Design review of a minibinder against a DUF1795 domain-containing protein from Alphaproteobacteria

Target sequence: MAYRIAEGSLAAPMPWQDQSINVLLPRDAKVMGTSLVIARDRLPMGMTFHDYVIQQRQNFASQLAGFEAIADAPGRIDGHEAHFIELAWKTDGKPIHQVMAMVLHSDNAILNFTGSIPGGLEVETRDALVAAITSFSFAAA

Starting binder sequence: MPVWMKIVYVVVNLILYGYKPLSVRPGPDGIIYYLVESPDGKRVEEVLFDKNTDEIKDIRFVREIPN

Computed backbone of the complex, before any changes:
């Protein structure tokens, strides 16, 4: 069985659970500090995706300094249940703007996308991050 | 704060302070390891973040970047 990354694949000796964290940075330094992070999570036993999303929103509100909820909506990505969140907060008084999607994958696995813009909202950058996130397509099973 | 959110939080702060994240890996001891390029572009460093205490445990030199 093959395990694939962007650069190629290897033969997996056994079934493995992928715990990768992907950090994408612009190659052009002129879009300074923008990032897209892709992280994996799992639904706790007995928790629905809806409850998971509520819990994450509560975590943002309680733990991010200067938190501001800008947009919050359910949706779908590649036919999978998803939730989109746009928010702002501050770290050491410096504004951060973020667009997020939480996407339910098979086996109660969650894929979390976060696009971040230091210095606050830049509309063209925000739109590019949203387009990138919403373009995501799961590999064939 | 869930682990995925802590990772995003640390990455954003590293970038804000001029570091360039090179890789992120979870460790078995509650430490998340962030390999970074220093703001002046001269060093690769490793930031050890304790996800249980939400504190940077150590920042250590890895190698020089040739200029």
């Amino acid at each position: 069985m093959a395990y694939r990354i962007a650069e190629g694949s290897l033969a997996a000796p056994m079934p493995w659970q992928d715990q990768s964290i992907n950090v994408l940075l612009p190659r052009d330094a002129k879009v300074m500090g923008t990032s897209l992070v892709i992280a994996r999570d799992r639904l706790p036993m007995g928790m629905t995706f809806h409850d998971y999303v509520i819990q994450q929103r509560q975590n943002f509100a309680s733990q991010l300094a200067g938190f501001e909820a800008i947009a919050d909506a359910p949706g779908r990505i590649d036919g999978h249940e998803a939730h989109f969140i746009e928010l702002a907060w501050k770290t050491d008084g410096k504004p951060i703007h973020q667009v997020m999607a939480m996407v339910l994958h098979s086996d109660n696995a969650i894929l979390n996308f976060t696009g971040s813009i230091p210095g606050g909202l830049e509309v063209e950058t925000r739109d590019a991050l949203v387009a990138a996130i919403t373009s995501f397509s799961f590999a064939a099973a | 704060m869930p682990v995925w959110m802590k990772i995003v939080y640390v990455v954003v702060n590293l970038i804000l302070y001029g570091y360039k994240p090179l890789s992120v890996r979870p460790g078995p001891d509650g430490i998340i390891y962030y390999l970074v390029e220093s703001p002046d572009g001269k060093r690769v460093e490793e930031v050890l973040f304790d996800k249980n205490t939400d504190e940077i445990k150590d920042i250590r030199f890895v190698r020089e970047i040739p200029n």

All structures and binding outcomes here are computed predictions, not laboratory measurements.

Candidate 1. Y17→K in the binder likely disfavors complex formation relative to the baseline, the best design so far and here the starting sequence. Y17, in the first helix, hydrogen-bonds to target D92. Lysine could in principle pair with that acid, but the variant has no reliable placement, so a complementary charge appears insufficient. Y17 stays.

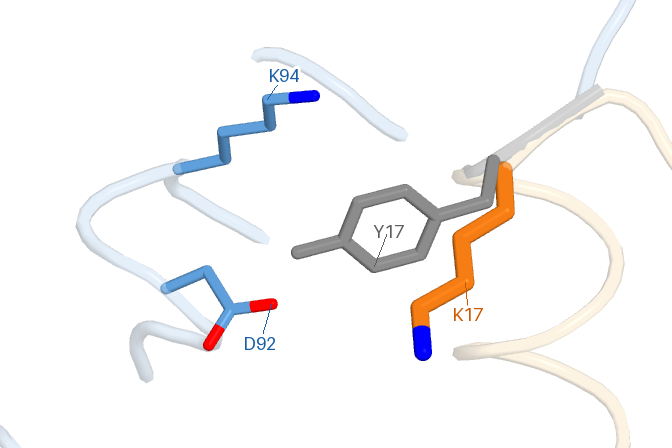
Y17→K near target D92 and K94, with the old side chain gray, the new one orange and target residues blue. Here and below, any dashes link polar atoms that lie close in one sampled model; only those that persist from model to model count as bonds in the text.

Candidate 2. According to the model, K20→R likely has no real effect on binding. K20, in the binder's first strand, rests against target L25, while arginine only grazes target L25 and P26. Both side chains are long and positive, which may explain the tie. The baseline is unchanged.

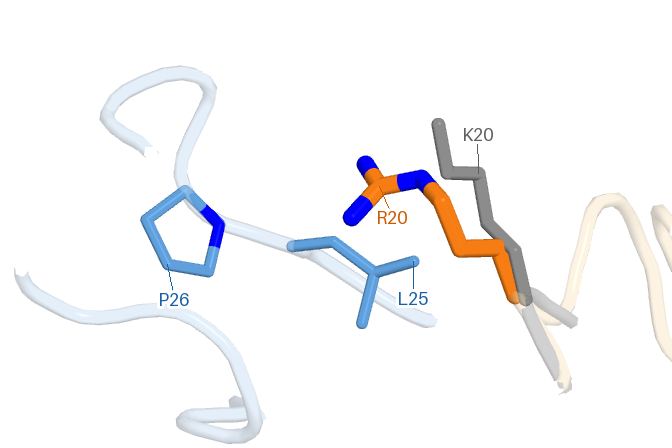
K20→R beside target L25 and P26.

Candidate 3. With M1→H, predicted binding comes out weaker than for the baseline. M1, in the binder's N-terminal loop, lies against target Q63 and hydrogen-bonds to it through the backbone. The histidine variant cannot be placed with confidence. Any residue can supply that backbone, so the loss probably involves methionine's flexible, nonpolar side chain, which is retained.

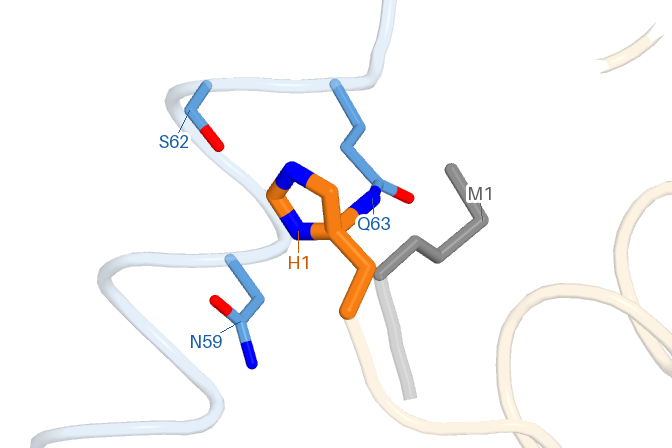
M1→H near target N59, S62 and Q63.

Candidate 4. Relative to the baseline, I15→K is expected to reduce binding. Binder I15 sits in the helix against target G33, and the lysine variant yields no dependable complex. Glycine lets a nonpolar side chain approach the target's backbone closely, and a charge may be hard to accommodate there. I15 is kept.

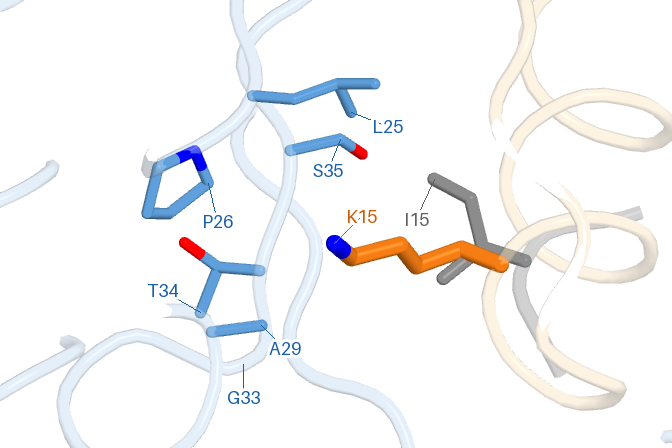
I15→K by target G33, T34 and S35.

Candidate 5. If M1→N were made, binding would probably be compromised. Methionine's contact with target Q63 gives way to an uncertain binding mode. Asparagine, like histidine, is shorter and more polar, which suggests that reach and nonpolar surface matter at this terminus. The baseline stands.

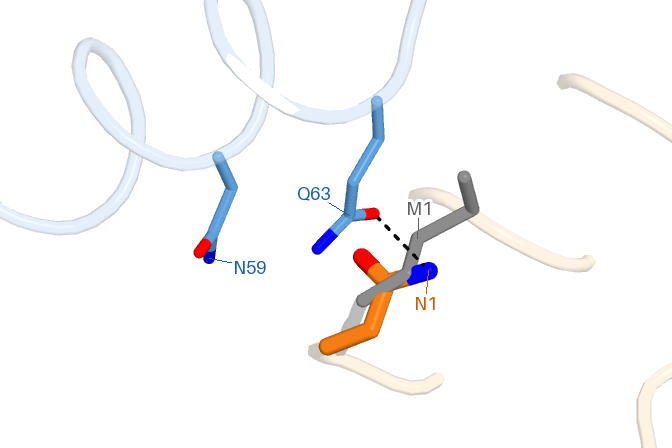
M1→N beside target N59 and Q63.

Candidate 6. If the binder takes on V12→L, its predicted engagement with the target is enhanced. From the middle of the helix, valine touches only target I96, whereas leucine also reaches W89. The extra carbon plausibly fills this hydrophobic patch better. Elsewhere, binder M5 trades target L64 for Q56, and two hydrogen bonds disappear, from the M1 backbone to target Q63 and from N13 to target T91. Despite those losses, this becomes the baseline.

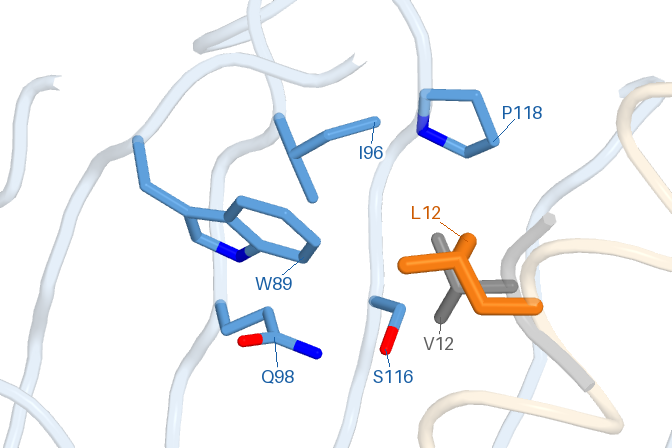
V12→L among target W89, I96, Q98 and P118.

Candidate 7. W4→K/Y9→Q/I15→L/L16→M likely disfavors complex formation strongly. All four positions are in the binder's helix. In the baseline, W4 lies against target D41, Q56, F60 and N112, with hydrogen bonds to D41, Y52 and Q56. Y9 contacts target L64, W89 and Q98, I15 meets G33, and L16 covers I96 and P118. The variant finds no convincing position. Losing two aromatic rings is a plausible cause, but the changes cannot be separated, and none is kept.

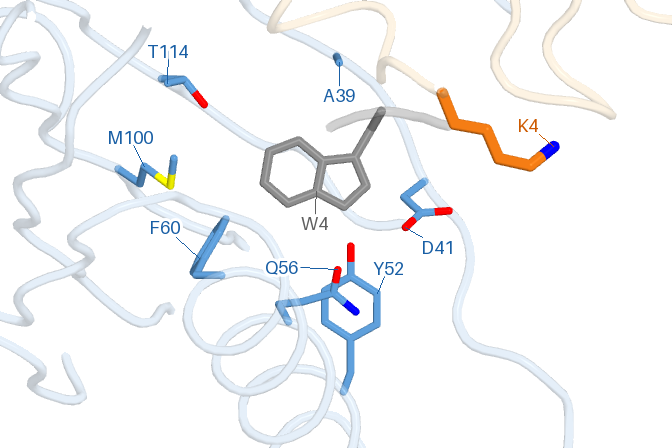
W4→K near target D41, Y52, Q56 and F60, with the variant laid onto the earlier design's pose.

Candidate 8. The model indicates that M1→N, now in the L12 background, likely diminishes binding. Methionine lies against target Q63, while asparagine merely brushes N59 and Q63. This supports the inference that a short polar side chain covers too little of that target helix. M1 remains.

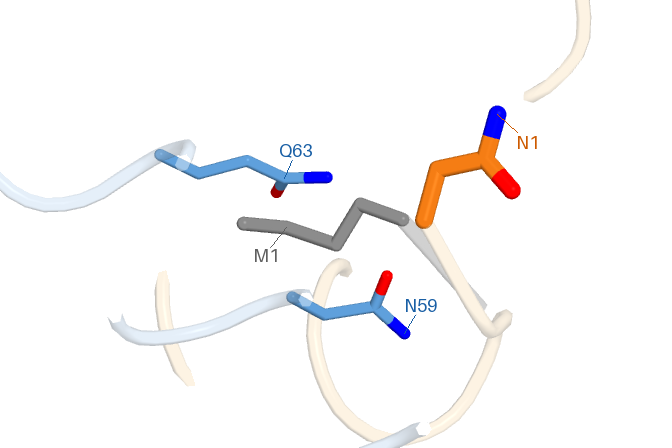
M1→N next to target N59 and Q63.

Candidate 9. With W4→S, computed binding comes out far weaker than for the baseline. The tryptophan's network with target D41, Y52, Q56, F60 and N112 is replaced by no well-defined complex at all. An indole offers both a broad ring face and a hydrogen-bond donor, and serine is much too small to fill the same space. This single change points to W4 as an anchor, and it stays.

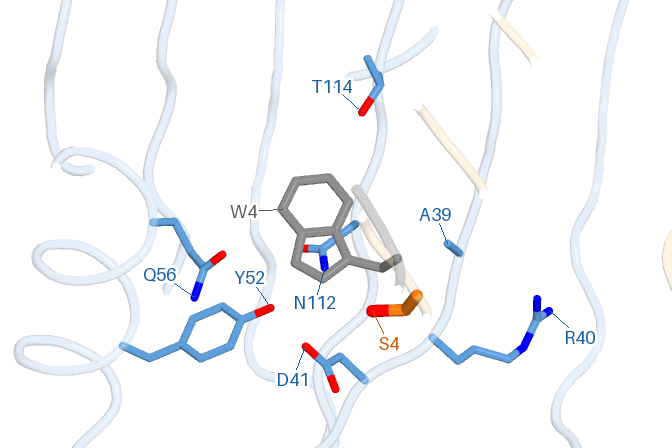
W4→S near target D41, Y52, Q56 and N112.

Candidate 10. M5→L/N13→T/Y17→E/V24→Q is predicted to reduce binding sharply. In the baseline helix, M5 sits against target Q56, N59 and F60, while N13 and Y17 only skim T91 and D92, respectively. Strand residue V24 contacts target I21. The variant's placement is unresolved. Glutamate may repel D92 and glutamine may suit I21 poorly, but neither effect is isolated. The set is dropped.

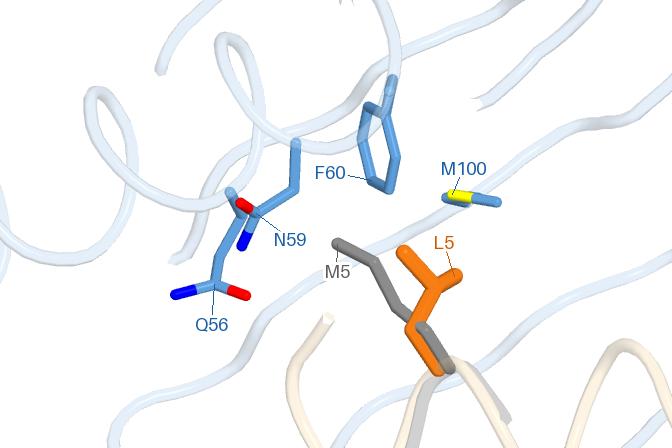
M5→L among target Q56, N59, F60 and M100.

Candidate 11. If W4→F/V11→A/L16→Y/K20→A were made, binding would probably be severely compromised. The changes affect the binder's anchor at W4, the contact of V11 with target V23, that of L16 with I96 and P118, and that of K20 with L25. No trustworthy complex emerges. Phenylalanine lacks tryptophan's hydrogen-bond donor and the alanines remove packing surface, so several losses may add up. The baseline holds.

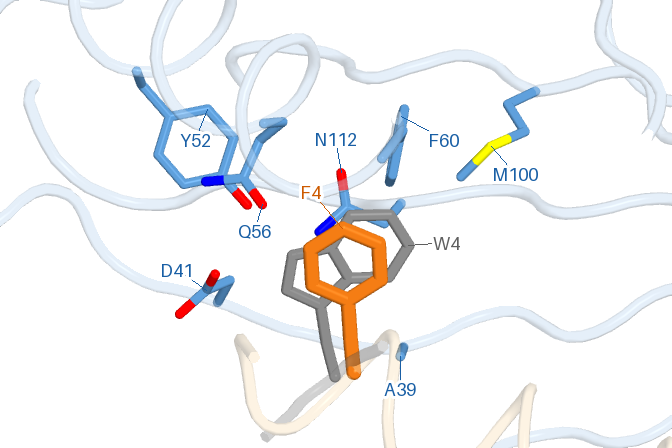
W4→F near target D41, Y52, Q56 and F60.

Candidate 12. If the binder takes on P2→S/N13→Q/K20→R/E37→R, its engagement with the target will likely be enhanced. In the N-terminal loop, proline's contact with target N59 is replaced by a serine hydrogen bond to Q56. The longer Q13 hydrogen-bonds to target T91, which N13 hardly reached. R20 keeps target L25 and adds a hydrogen bond to the backbone of target P26. Position 37, in the second strand, has no lasting target contact either way. Binder P21 also gains target L25, while M5 loses Q56 and Y9 loses L64.

The new hydrogen bonds may explain the gain, but no one change can be credited, and K20→R alone was neutral earlier. All four enter the baseline.

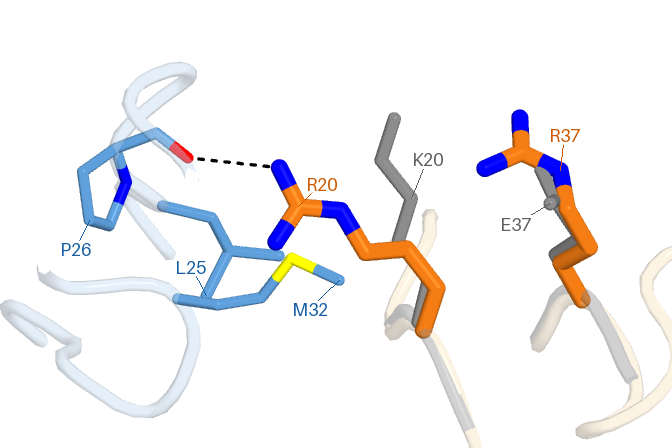
K20→R and E37→R, with target L25, P26 and M32.

Candidate 13. L12→V likely disfavors complex formation. Leucine spans target W89, I96 and P118, and valine retains only I96. New contacts from binder Q13 to target T91, L16 to I96 and Y17 to D92 do not compensate. The reversal agrees with candidate 6 that this patch appears to prefer the longer side chain, so L12 stays.

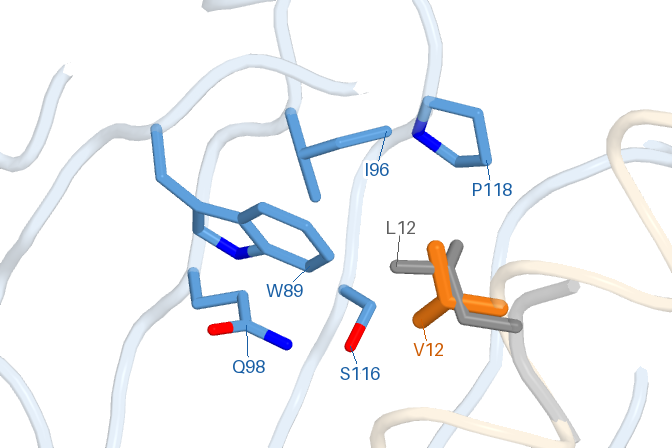
L12→V among target W89, I96 and P118.

Candidate 14. By the model's account, Q13→L likely diminishes binding greatly. Glutamine's hydrogen bond to target T91 is lost and leucine makes only glancing contact, although binder L16 gains target I96 and Y17 bonds to D92. A polar amide seems to suit the threonine hydroxyl better. The missing bond may not explain the whole drop, since candidate 6 tolerated its loss with asparagine in place. Q13 is retained.

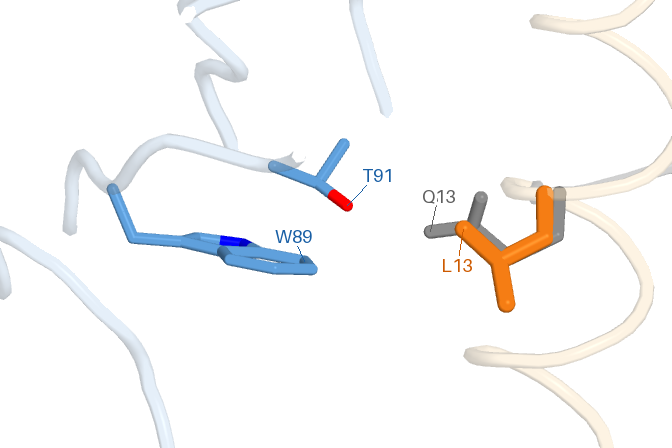
Q13→L beside target W89 and T91.

Candidate 15. With R20→H, modelled binding comes out weaker than for the baseline. Histidine still meets target L25 but loses the hydrogen bond to the backbone of target P26. Given the earlier tie between lysine and arginine, length and positive charge may matter more than that particular bond. R20 is kept.

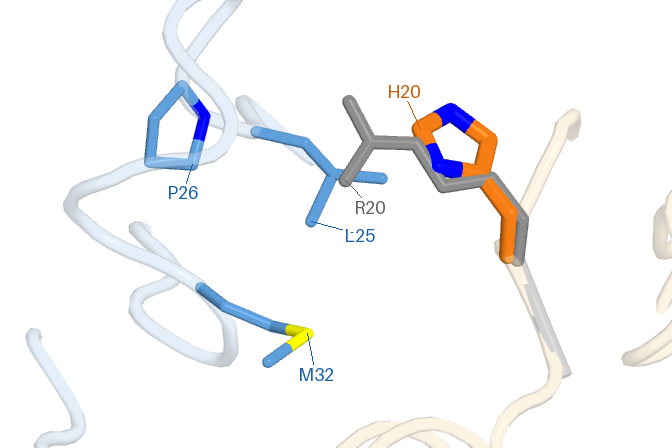
R20→H near target L25, P26 and M32.

Candidate 16. Compared with the baseline, V8→A/Y9→L/I15→L/P21→E is expected to reduce binding substantially. Helix residue V8 sits on target V37 and T114, Y9 on W89 and I15 on G33, while strand residue P21 contacts target L25. The model cannot settle the variant on the target. Smaller side chains at 8 and 9 and an acid beside a leucine could all erode hydrophobic packing, though their shares are unknown. None is adopted.

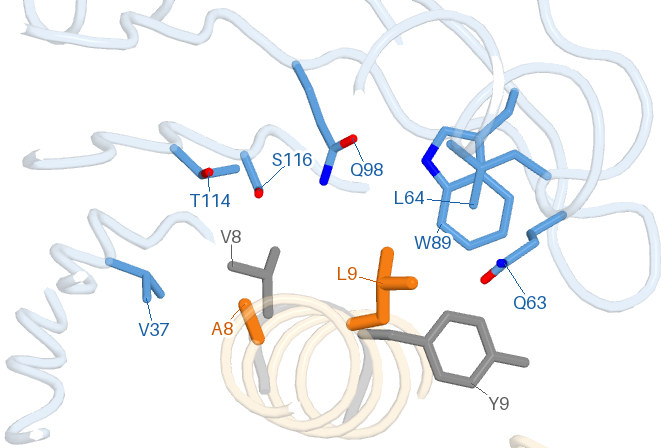
V8→A and Y9→L near target V37, W89 and T114.

Candidate 17. If P26→K were made in the binder's first strand, binding would probably be improved. Proline and lysine both lie against target I21, and the only added contact is between binder L16 and target I96. The contacts do not clearly explain the gain, though removing a proline may relax the strand. K26 joins the baseline.

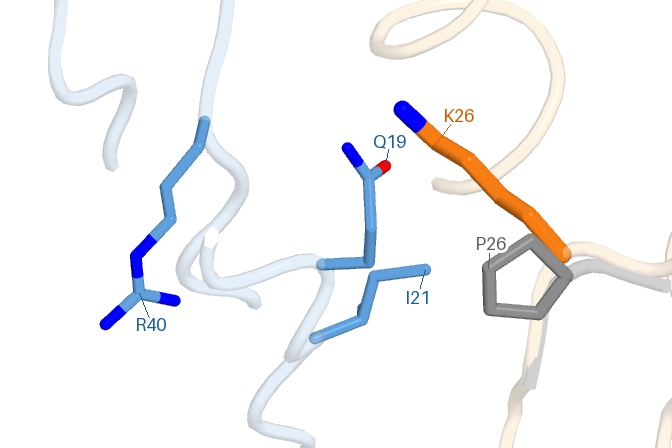
Binder P26→K near target Q19, I21 and R40.

Candidate 18. If the binder takes on L16→V, its engagement with the target will likely be preserved. Leucine covers target I96 and P118, whereas valine touches K94. Meanwhile binder Y9 regains target L64, Y17 hydrogen-bonds to D92, and K26 hydrogen-bonds to Q19. These gains may offset the lost packing. With no clear advantage, the baseline keeps L16.

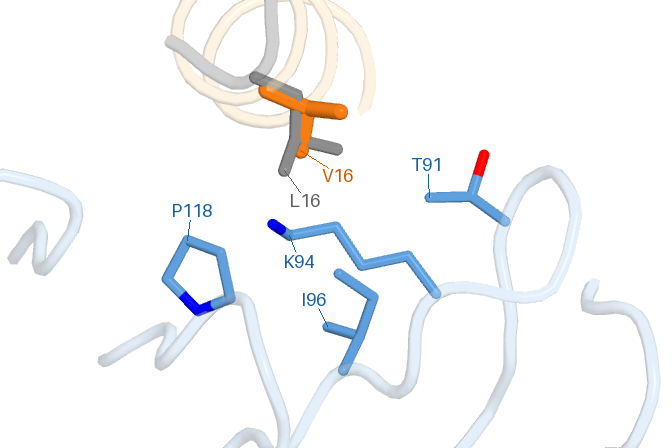
L16→V near target K94, I96 and P118.

Candidate 19. M1→A/V8→E/Q13→V/V24→Y likely disfavors complex formation by a wide margin. In the baseline, binder M1 contacts target Q63, V8 rests on V37 and T114, Q13 hydrogen-bonds to T91, and V24 meets I21. The variant has no credible docked arrangement. Burying an acid at 8 and removing the amide at 13 are plausible liabilities, but this candidate isolates neither. The set is discarded.

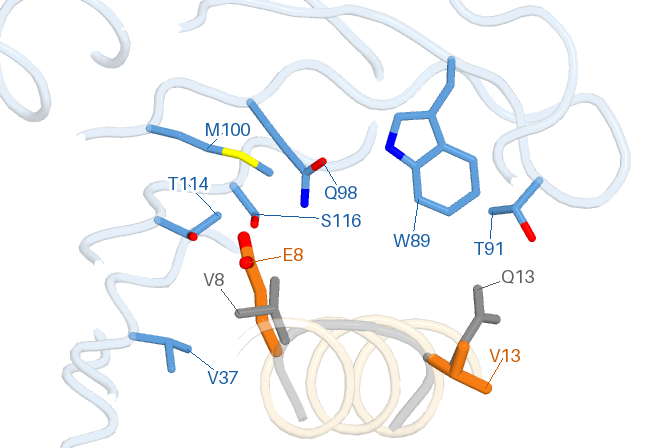
V8→E and Q13→V near target V37, T91 and T114, with the variant laid onto the earlier design's pose.

The best design overall is candidate 17, which carries P2→S/V12→L/N13→Q/K20→R/P26→K/E37→R. It has a confidently modelled interface and is predicted to bind far better than the starting design.

Final binder sequence: MSVWMKIVYVVLQLILYGYRPLSVRKGPDGIIYYLVRSPDGKRVEEVLFDKNTDEIKDIRFVREIPN

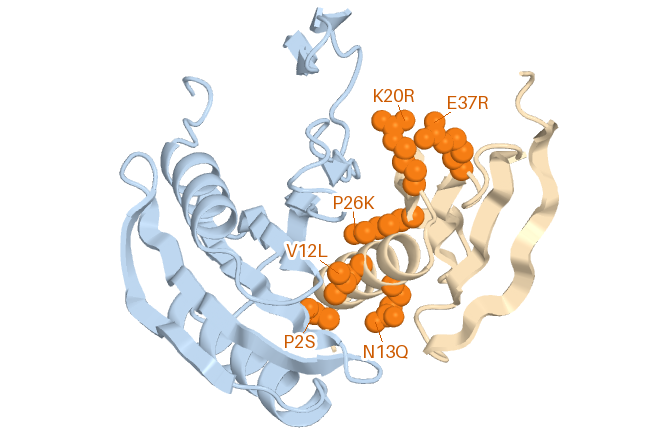
The final complex, with the target pale blue, the binder pale orange and side chains that differ from the start as orange spheres.

For this target, the predictions favor a largely hydrophobic helix face with a few well-placed polar groups. The clearest preferences in the binder are tryptophan at 4, packed against target F60 and hydrogen-bonded to Y52 and Q56, leucine at 12 against W89 and I96, and a polar amide at 13 facing T91. Methionine at 1 suits target Q63, and isoleucine at 15 suits G33. Binder M5, I7, V8, Y9 and V11 complete the face, though none was changed alone, and S2 adds a hydrogen bond to target Q56. Position 16 accepts leucine or valine. On the strand, the predictions favor a long basic residue at 20 beside target L25 and lysine over proline at 26, with binder P21 and V24 packing against target L25 and I21, respectively.

The predictions argue against serine at 4, valine at 12, leucine at 13, histidine or asparagine at 1, lysine at 15 or 17, and histidine at 20. Every candidate that replaced several of the helix's nonpolar or aromatic contacts at once is also predicted to bind far more weakly.